# Substitutions in a nanobody directed at a Bacillaceae cupin

A glutamate with leucines and isoleucines for neighbors marks this site on the target, a cupin from Bacillaceae, where charged and nonpolar side chains share a surface of strands and loops. The binder is a 114-residue nanobody. All structures and binding outcomes described here are model predictions, not measurements.

Target sequence, possibly one domain of the protein: MNIFKLTGKHITHYHSNVHSFPLALTRDAAHIQLMTLQKGNKIGLHRATTPQRLYCVSGLLEVRNESSIELVKPYHCVQWEQGELHETIALEDAQLIVIETNSFH

Starting nanobody: DVQLQESGGGLVQAGGSLRLSCAASGSVSRFYYMGWWRQAPGKEREFVARIFDNGRTELADSVKGRFTISIDSAENTLALQMNRLKPEDTAVYYCFAINSNVYWGQGTQVTVSS

Here is the predicted structure of the unmutated complex.
């Protein structure tokens, strides 16, 4: 599993003042979900059927595979590869986005 | 600012018991959970057991029914009772705690001889 911080962009086109955080570009169809996960609840240990990115929007998440444990804070992402065993637990009430696709650009 | 110190490791014969302890010190008010991971020679680290701040416990399938995890919240002391030990339980055992940061102990060796 690989954890990284989202890189923000300042958008000023169309008289805007917006900070944008691009999540992904995909070449194939993607299954995309917004999820809420209450403190102490989890997405239990299972294998990724495709490459997967999980983004913490708010709260605090703990993620693990077979050998590693890491925190995913707001504006951070964890990426799992196809077949990787993984689990996610909310340490605080959390909102998260999950993207599953055969191809991340 | 948090230090975790394991104790209670050692050499034991198969079928025996050991009790590991982990003392937390420093200025941290609380953890979401504490637990144990282990690393056998030539293998990656693996999860053993954890206990959440609400008292819920989780154990790896390989140790269920043999190991018990507990915490004395008054002293911030974590314990792992290990019964019916097998040679496959031979590893360095690491105490683990989590809040807004991840904390690891130095590890304590457990050796189970046949």
């Amino acid at each position: 599993m690989n954890i990284f911080k989202l890189t923000g962009k300042h958008i000023t086109h169309y008289h805007s003042n917006v900070h944008s955080f691009p999540l992904a570009l995909t070449r194939d169809a993607a299954h995309i979900q917004l999820m809420t996960l209450q403190k102490g609840n989890k997405i239990g240990l299972h294998r990724a059927t495709t490459p997967q990115r999980l983004y913490c929007v708010s709260g605090l998440l703990e993620v693990r595979n077979e050998s590693s444990i890491e925190l995913v804070k707001p504006y951070h992402c964890v990426q799992w590869e196809q077949g990787e065993l993984h689990e996610t637990i909310a340490l605080e009430d959390a909102q998260l986005i999950v993207i599953e696709t055969n191809s991340f650009h | 600012d948090v230090q975790l110190q394991e104790s209670g490791g050692g050499l034991v014969q198969a079928g025996g018991s050991l009790r590991l302890s982990c003392a937390a010190s420093g200025s941290v008010s609380r953890f979401y959970y504490m637990g144990w991971w282990r690393q056998a020679p030539g293998k990656e680290r693996e999860f053993v057991a954890r206990i959440f701040d609400n008292g819920r416990t989780e154990l790896a399938d390989s140790v269920k029914g043999r190991f018990t995890i507990s915490i004395d919240s008054a002293e911030n002391t974590l314990a792992l009772q290990m019964n019916r030990l097998k040679p496959e339980d031979t590893a360095v055992y690491y105490c683990f705690a989590i809040n807004s940061n991840v904390y690891w102990g130095q590890g304590t060796q457990v050796t189970v001889s046949s």

Numbering is sequential along each chain and follows no antibody scheme. All substitutions are in the nanobody, and each variant is built on and compared with the current lead, initially the starting design.

## CDR1 and CDR3

Y33W, in CDR1, leaves the prediction about level. Neither the starting design nor this variant has a reliable pose, so contacts cannot show what the larger ring does. Tyr33 stays.

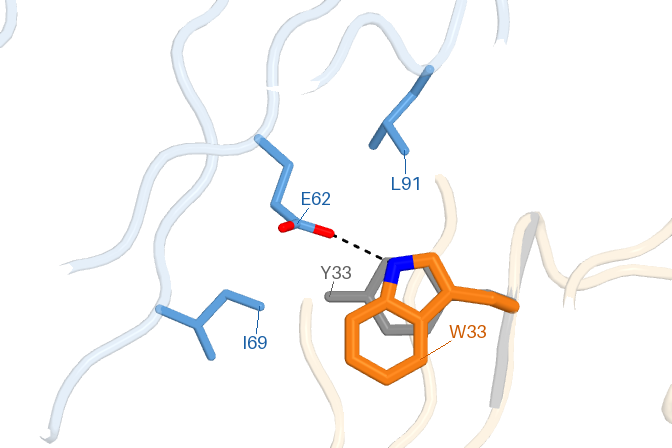
Y33W near target Glu62, Ile69 and Leu91, with the old side chain gray, the new one orange and target residues blue, as in all close-ups. Only one of the repeated predictions is pictured each time, with dashes for its possible hydrogen bonds; only those that persist from model to model count as bonds in the text.

V102I, in CDR3, comes out ahead in the prediction and becomes the current lead. The complex now has a defined pose, with Ile102 lying against target Glu70 and Leu71. The extra methylene plausibly extends nonpolar contact with this strand.

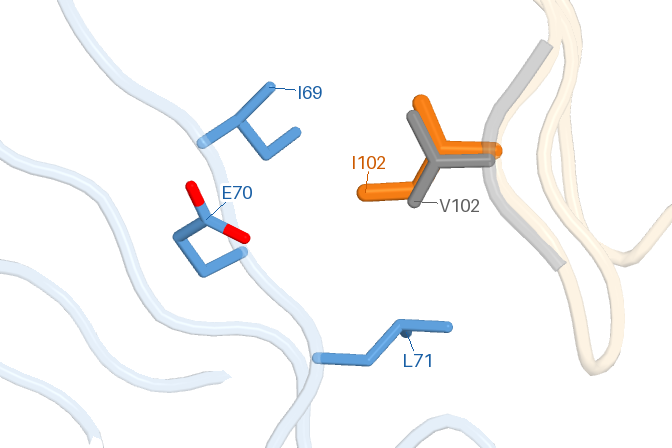
V102I with target Ile69, Glu70 and Leu71.

N101S, next door, is computed to be neutral and is not kept. Asparagine and serine both only graze target Leu71, which suggests that the interface depends little on either side chain.

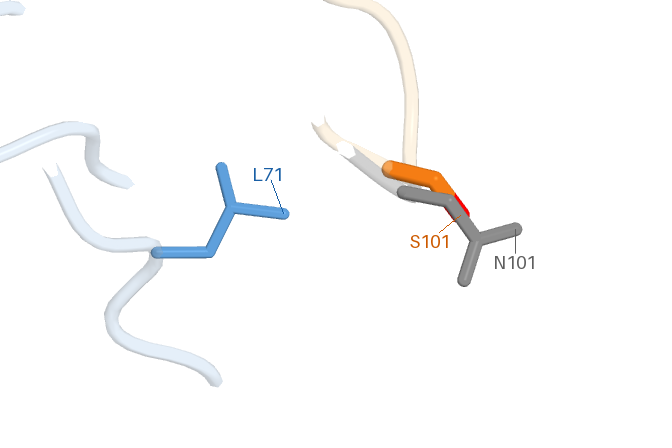
N101S with target Leu71.

Y33S is favored by the calculation and is carried forward. Tyr33 hydrogen-bonds to target Glu62 and rests against it and Leu91, whereas serine only brushes Glu62. Elsewhere, binder Phe47 meets target Arg64, binder Arg50 moves away from Arg64 and loses its salt bridge to target Glu87, and binder Phe96 leaves target Ile69. A small residue may let the nanobody settle differently, but the contacts do not clearly explain the gain.

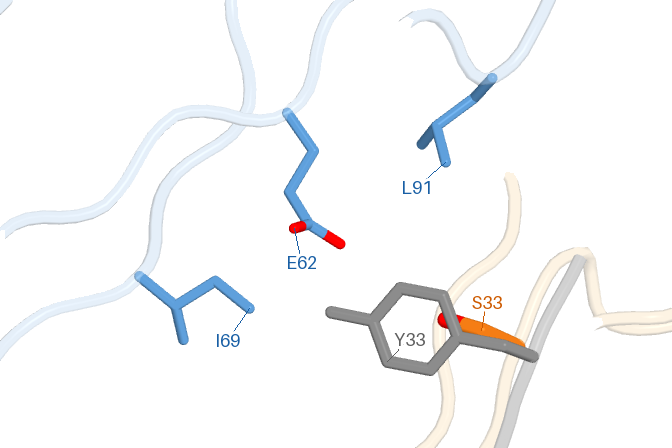
Y33S with target Glu62, Ile69 and Leu91.

I98K, in CDR3, falls far behind in the prediction. Ile98 lies against target Glu62, and although lysine could in principle pair with that carboxylate, the variant has no dependable pose. A long, charged side chain probably fits poorly so near the target's nonpolar residues.

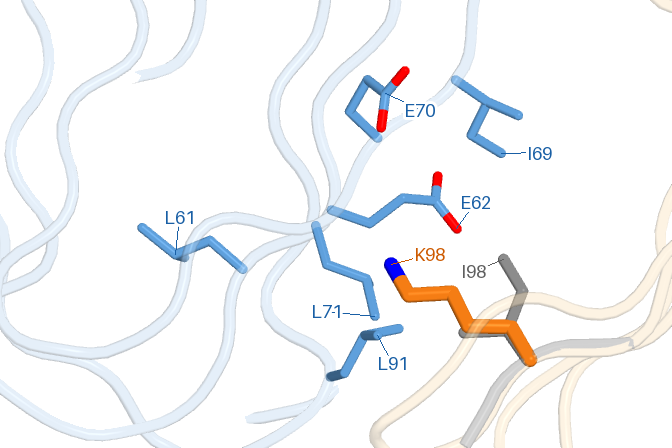
I98K laid onto the earlier design's pose, with target Leu61, Glu62, Ile69, Glu70, Leu71 and Leu91.

## CDR2 and the surface around target Ile89

For F52Y, the calculation shows no clear preference, and Phe52 stays. Phenylalanine sits against target Ile89, which tyrosine hardly reaches. Other contacts are traded, perhaps evenly: binder Glu58 switches its salt bridge from target Lys42 to Arg64, and binder Ile98 gains target Ile69 while binder Tyr32 loses target Leu60.

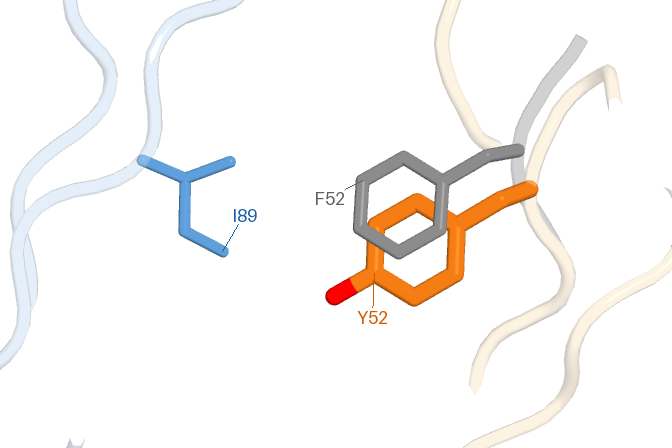
F52Y with target Ile89.

F52W is computed to be favorable and joins the current lead. The indole keeps target Ile89 and also reaches Leu91. This broader nonpolar contact may outweigh the loss of three others: binder Phe47 with target Arg64, the salt bridge from binder Asp53 to target Lys39, and the hydrogen bond from binder Arg56 to the target's Gly40 backbone.

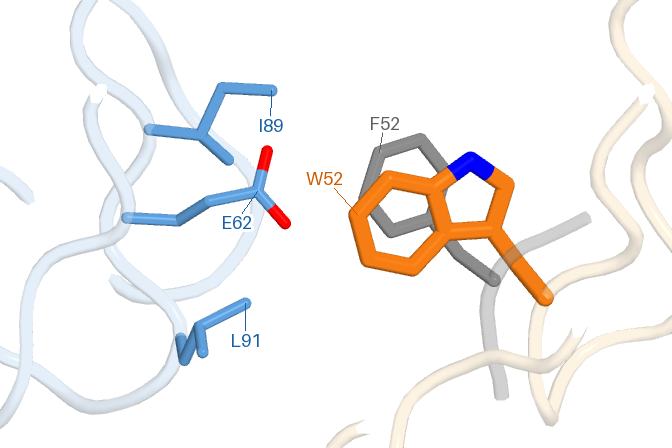
F52W with target Glu62, Ile89 and Leu91.

## Contacts along the target strands from Glu62 to Leu71

R50H+I102H, spanning CDR2 and CDR3, is strongly disfavored by the calculation. In the current lead, Arg50 forms a salt bridge with target Glu62 while lying near the like-charged Arg64, and Ile102 covers target Ile69, Glu70 and Leu71. The variant has no trustworthy pose, and this comparison cannot separate the two substitutions.

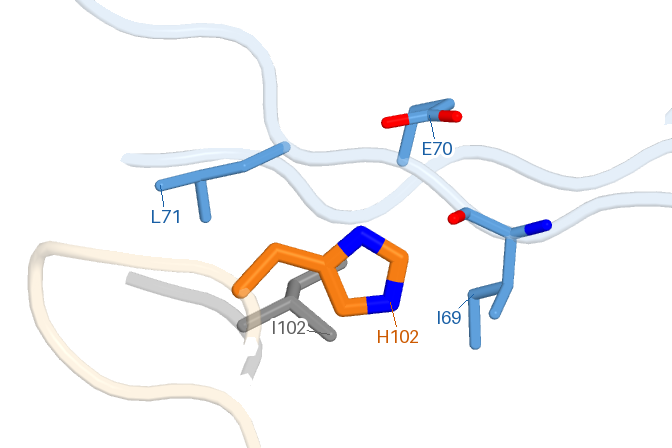
I102H, from the double variant, with target Ile69, Glu70 and Leu71.

I102H alone also comes out far behind in the prediction, so it suffices for a large loss. Histidine touches the same three target residues, and binder Tyr32 even gains target Lys39. A polar imidazole presumably suits the Ile69 and Leu71 surface less well than a branched hydrocarbon does. Ile102 stays.

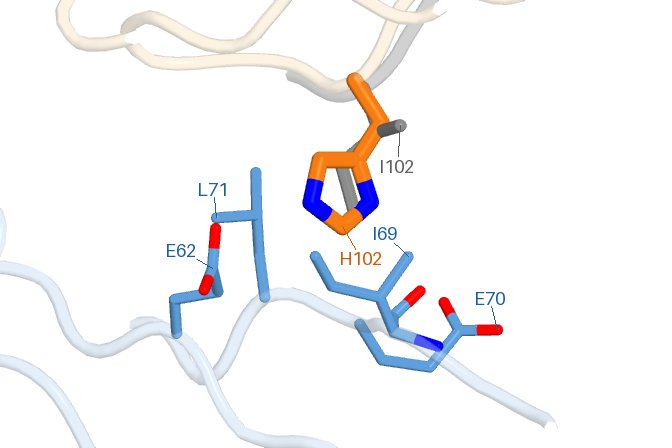
I102H with target Glu62, Ile69, Glu70 and Leu71.

R50E+R56N, both in CDR2, comes out ahead in the prediction, and both substitutions are kept. Position 50 gives up its salt bridge and puts a like charge near target Glu62, but no longer brings a positive charge near target Arg64. Asn56 skims target Gly40, where Arg56 has no stable contact. Binder Trp52 trades target Leu91 for a hydrogen bond to Glu62, and framework Trp37 and Phe47 gain target Glu66 and Arg64, respectively. These new contacts may drive the gain, which cannot be assigned to either substitution.

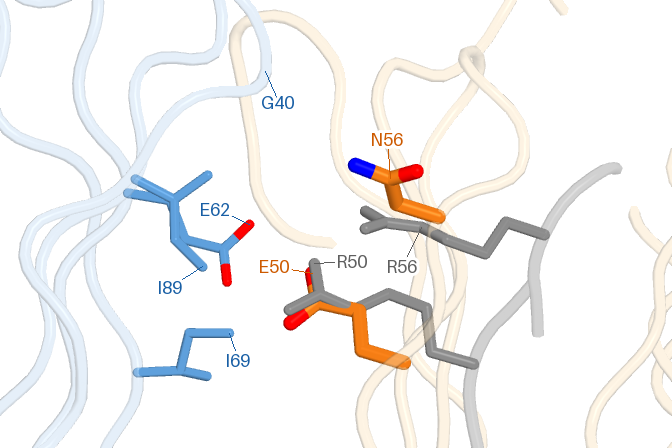
R50E+R56N with target Gly40, Glu62, Ile69 and Ile89.

## The charged patch and the neighboring loops

N54L+E58L, in CDR2, is computed to be unfavorable. Leu54 rests against target Lys39, where Asn54 only grazes target Gly40. Leu58, however, gives up the salt bridges that Glu58 makes with target Lys42 and Arg64. Losing them is the likelier cost, although neither substitution is tested alone.

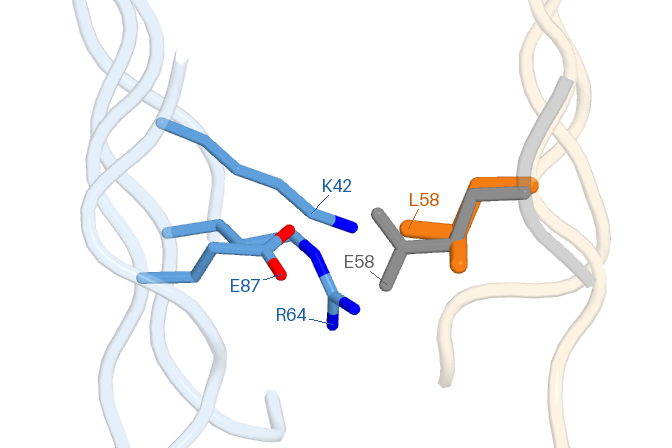
E58L with target Lys42, Arg64 and Glu87.

E50R+W52F, which restores two starting residues, lands far behind in the prediction. Arg50 forms salt bridges with target Glu62 and Glu87 but again approaches Arg64. Phe52 keeps target Ile89 yet lacks the indole NH to bond with Glu62, and binder Glu58 loses target Lys42. The new salt bridges apparently do not compensate, though each substitution's share is unknown.

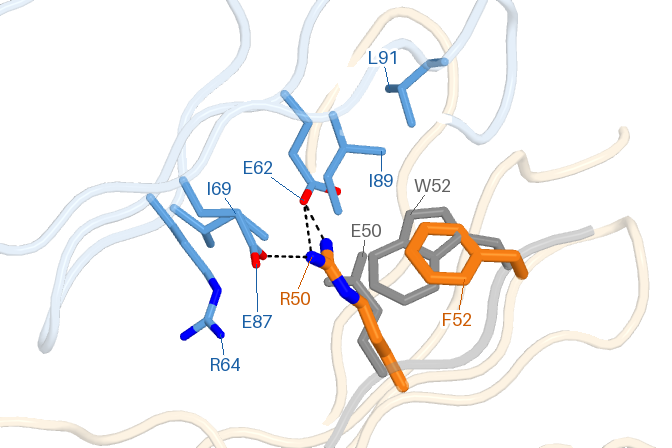
E50R+W52F with target Glu62, Arg64, Ile69, Glu87, Ile89 and Leu91.

The calculation disfavors Y32V, in CDR1. Tyr32 spans target Leu60, Leu91 and Glu92 and hydrogen-bonds to Glu92, while valine retains only Leu91. Binder Trp52 also loses its bond to target Glu62. Valine seems too short for this surface and has no polar tip.

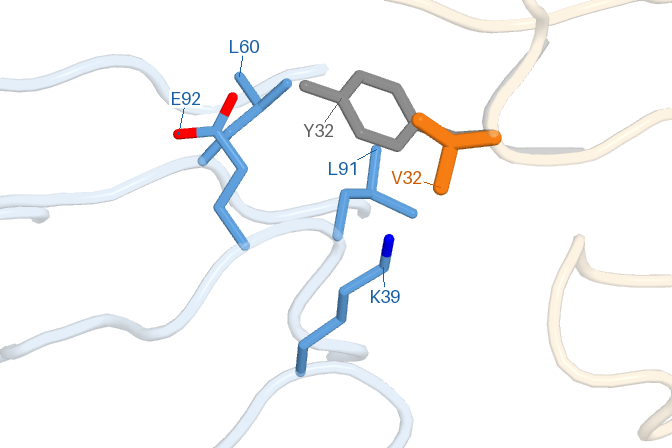
Y32V with target Lys39, Leu60, Leu91 and Glu92.

E58W is computed to be strongly unfavorable, and no reliable pose remains. A bulky, neutral ring cannot reproduce the salt bridges from Glu58 to target Lys42 and Arg64. Together with the leucine variant, this suggests that the patch calls for a negative charge.

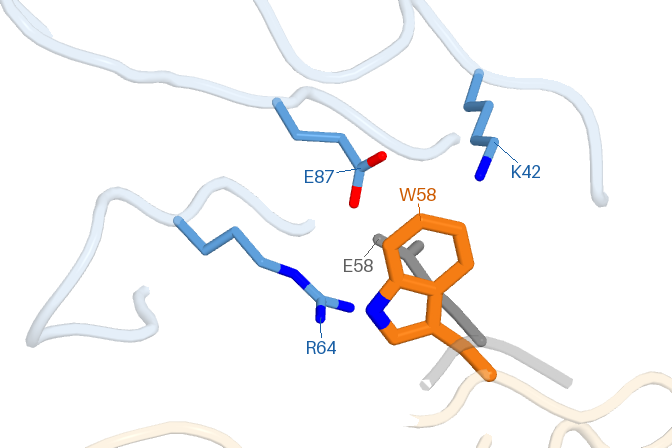
E58W with target Lys42, Arg64 and Glu87.

Y32F+E58D is heavily disfavored by the calculation despite its conservative chemistry. Phe32 keeps the tyrosine's packing but loses the hydrogen bond to target Glu92, and the shorter Asp58 pairs with target Arg64 but not Lys42. Binder Trp52 also loses its bond to target Glu62, and binder Ile102 leaves target Ile69. The hydroxyl, the glutamate's reach or both may matter.

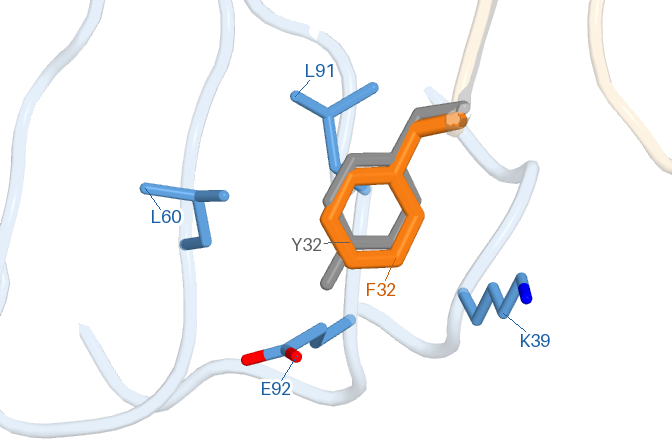
Y32F with target Lys39, Leu60, Leu91 and Glu92.

## CDR3 against target Ile69 and Leu71

I98L+I102P comes out far behind in the prediction. Leu98 keeps target Glu62 but exchanges Leu71 for Ile69. Pro102 loses target Ile69 and makes only glancing contact with Glu70 and Leu71. Reduced packing and proline's backbone constraint are plausible causes, but the two substitutions are not separated.

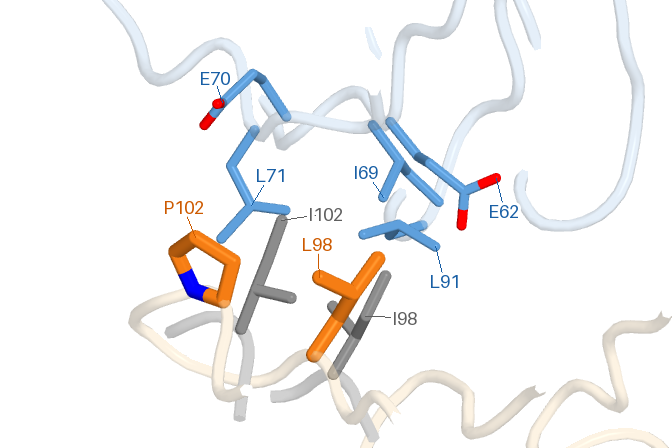
I98L+I102P with target Glu62, Ile69, Glu70, Leu71 and Leu91.

## What the predictions favor at this site

The best design carries Y33S+R50E+F52W+R56N+V102I. It comes out far ahead of the start in the prediction, with moderate confidence in the modelled interface.

Final nanobody: DVQLQESGGGLVQAGGSLRLSCAASGSVSRFYSMGWWRQAPGKEREFVAEIWDNGNTELADSVKGRFTISIDSAENTLALQMNRLKPEDTAVYYCFAINSNIYWGQGTQVTVSS

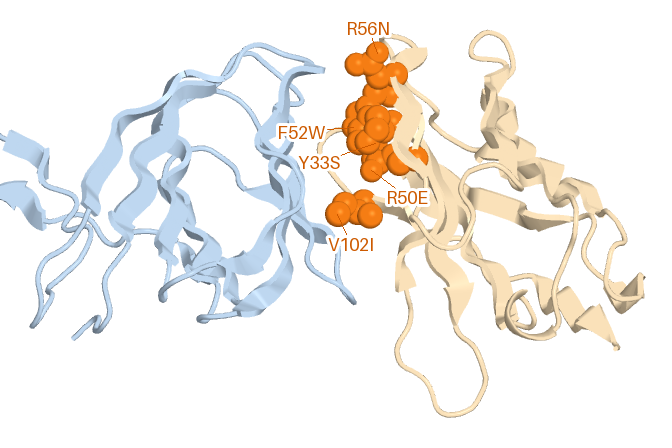
The final complex, with the target pale blue, the binder pale orange and side chains that differ from the start as orange spheres.

The predictions favor nonpolar cover for target Ile69 and Leu71, supplied by isoleucines at binder positions 98 and 102, with Trp37, Phe96 and Trp104 also meeting Ile69. They favor three further binder contacts: Trp52, which lies on target Ile89 and bonds to Glu62; Tyr32, which spans target Leu60 and Leu91 and bonds to Glu92; and Glu58, which reaches both target Lys42 and Arg64. Serine is preferred to tyrosine at position 33, and Glu50 with Asn56 is preferred as a pair to the two arginines.

The calculations argue against lysine at 98, histidine at 102, valine at 32 and tryptophan at 58. Proline at 102 and leucine or aspartate at 58 are also suspect, though seen only in double variants. A positive charge aimed at target Glu62 is no assurance of stronger predicted binding, perhaps because the target's Arg64 lies so close.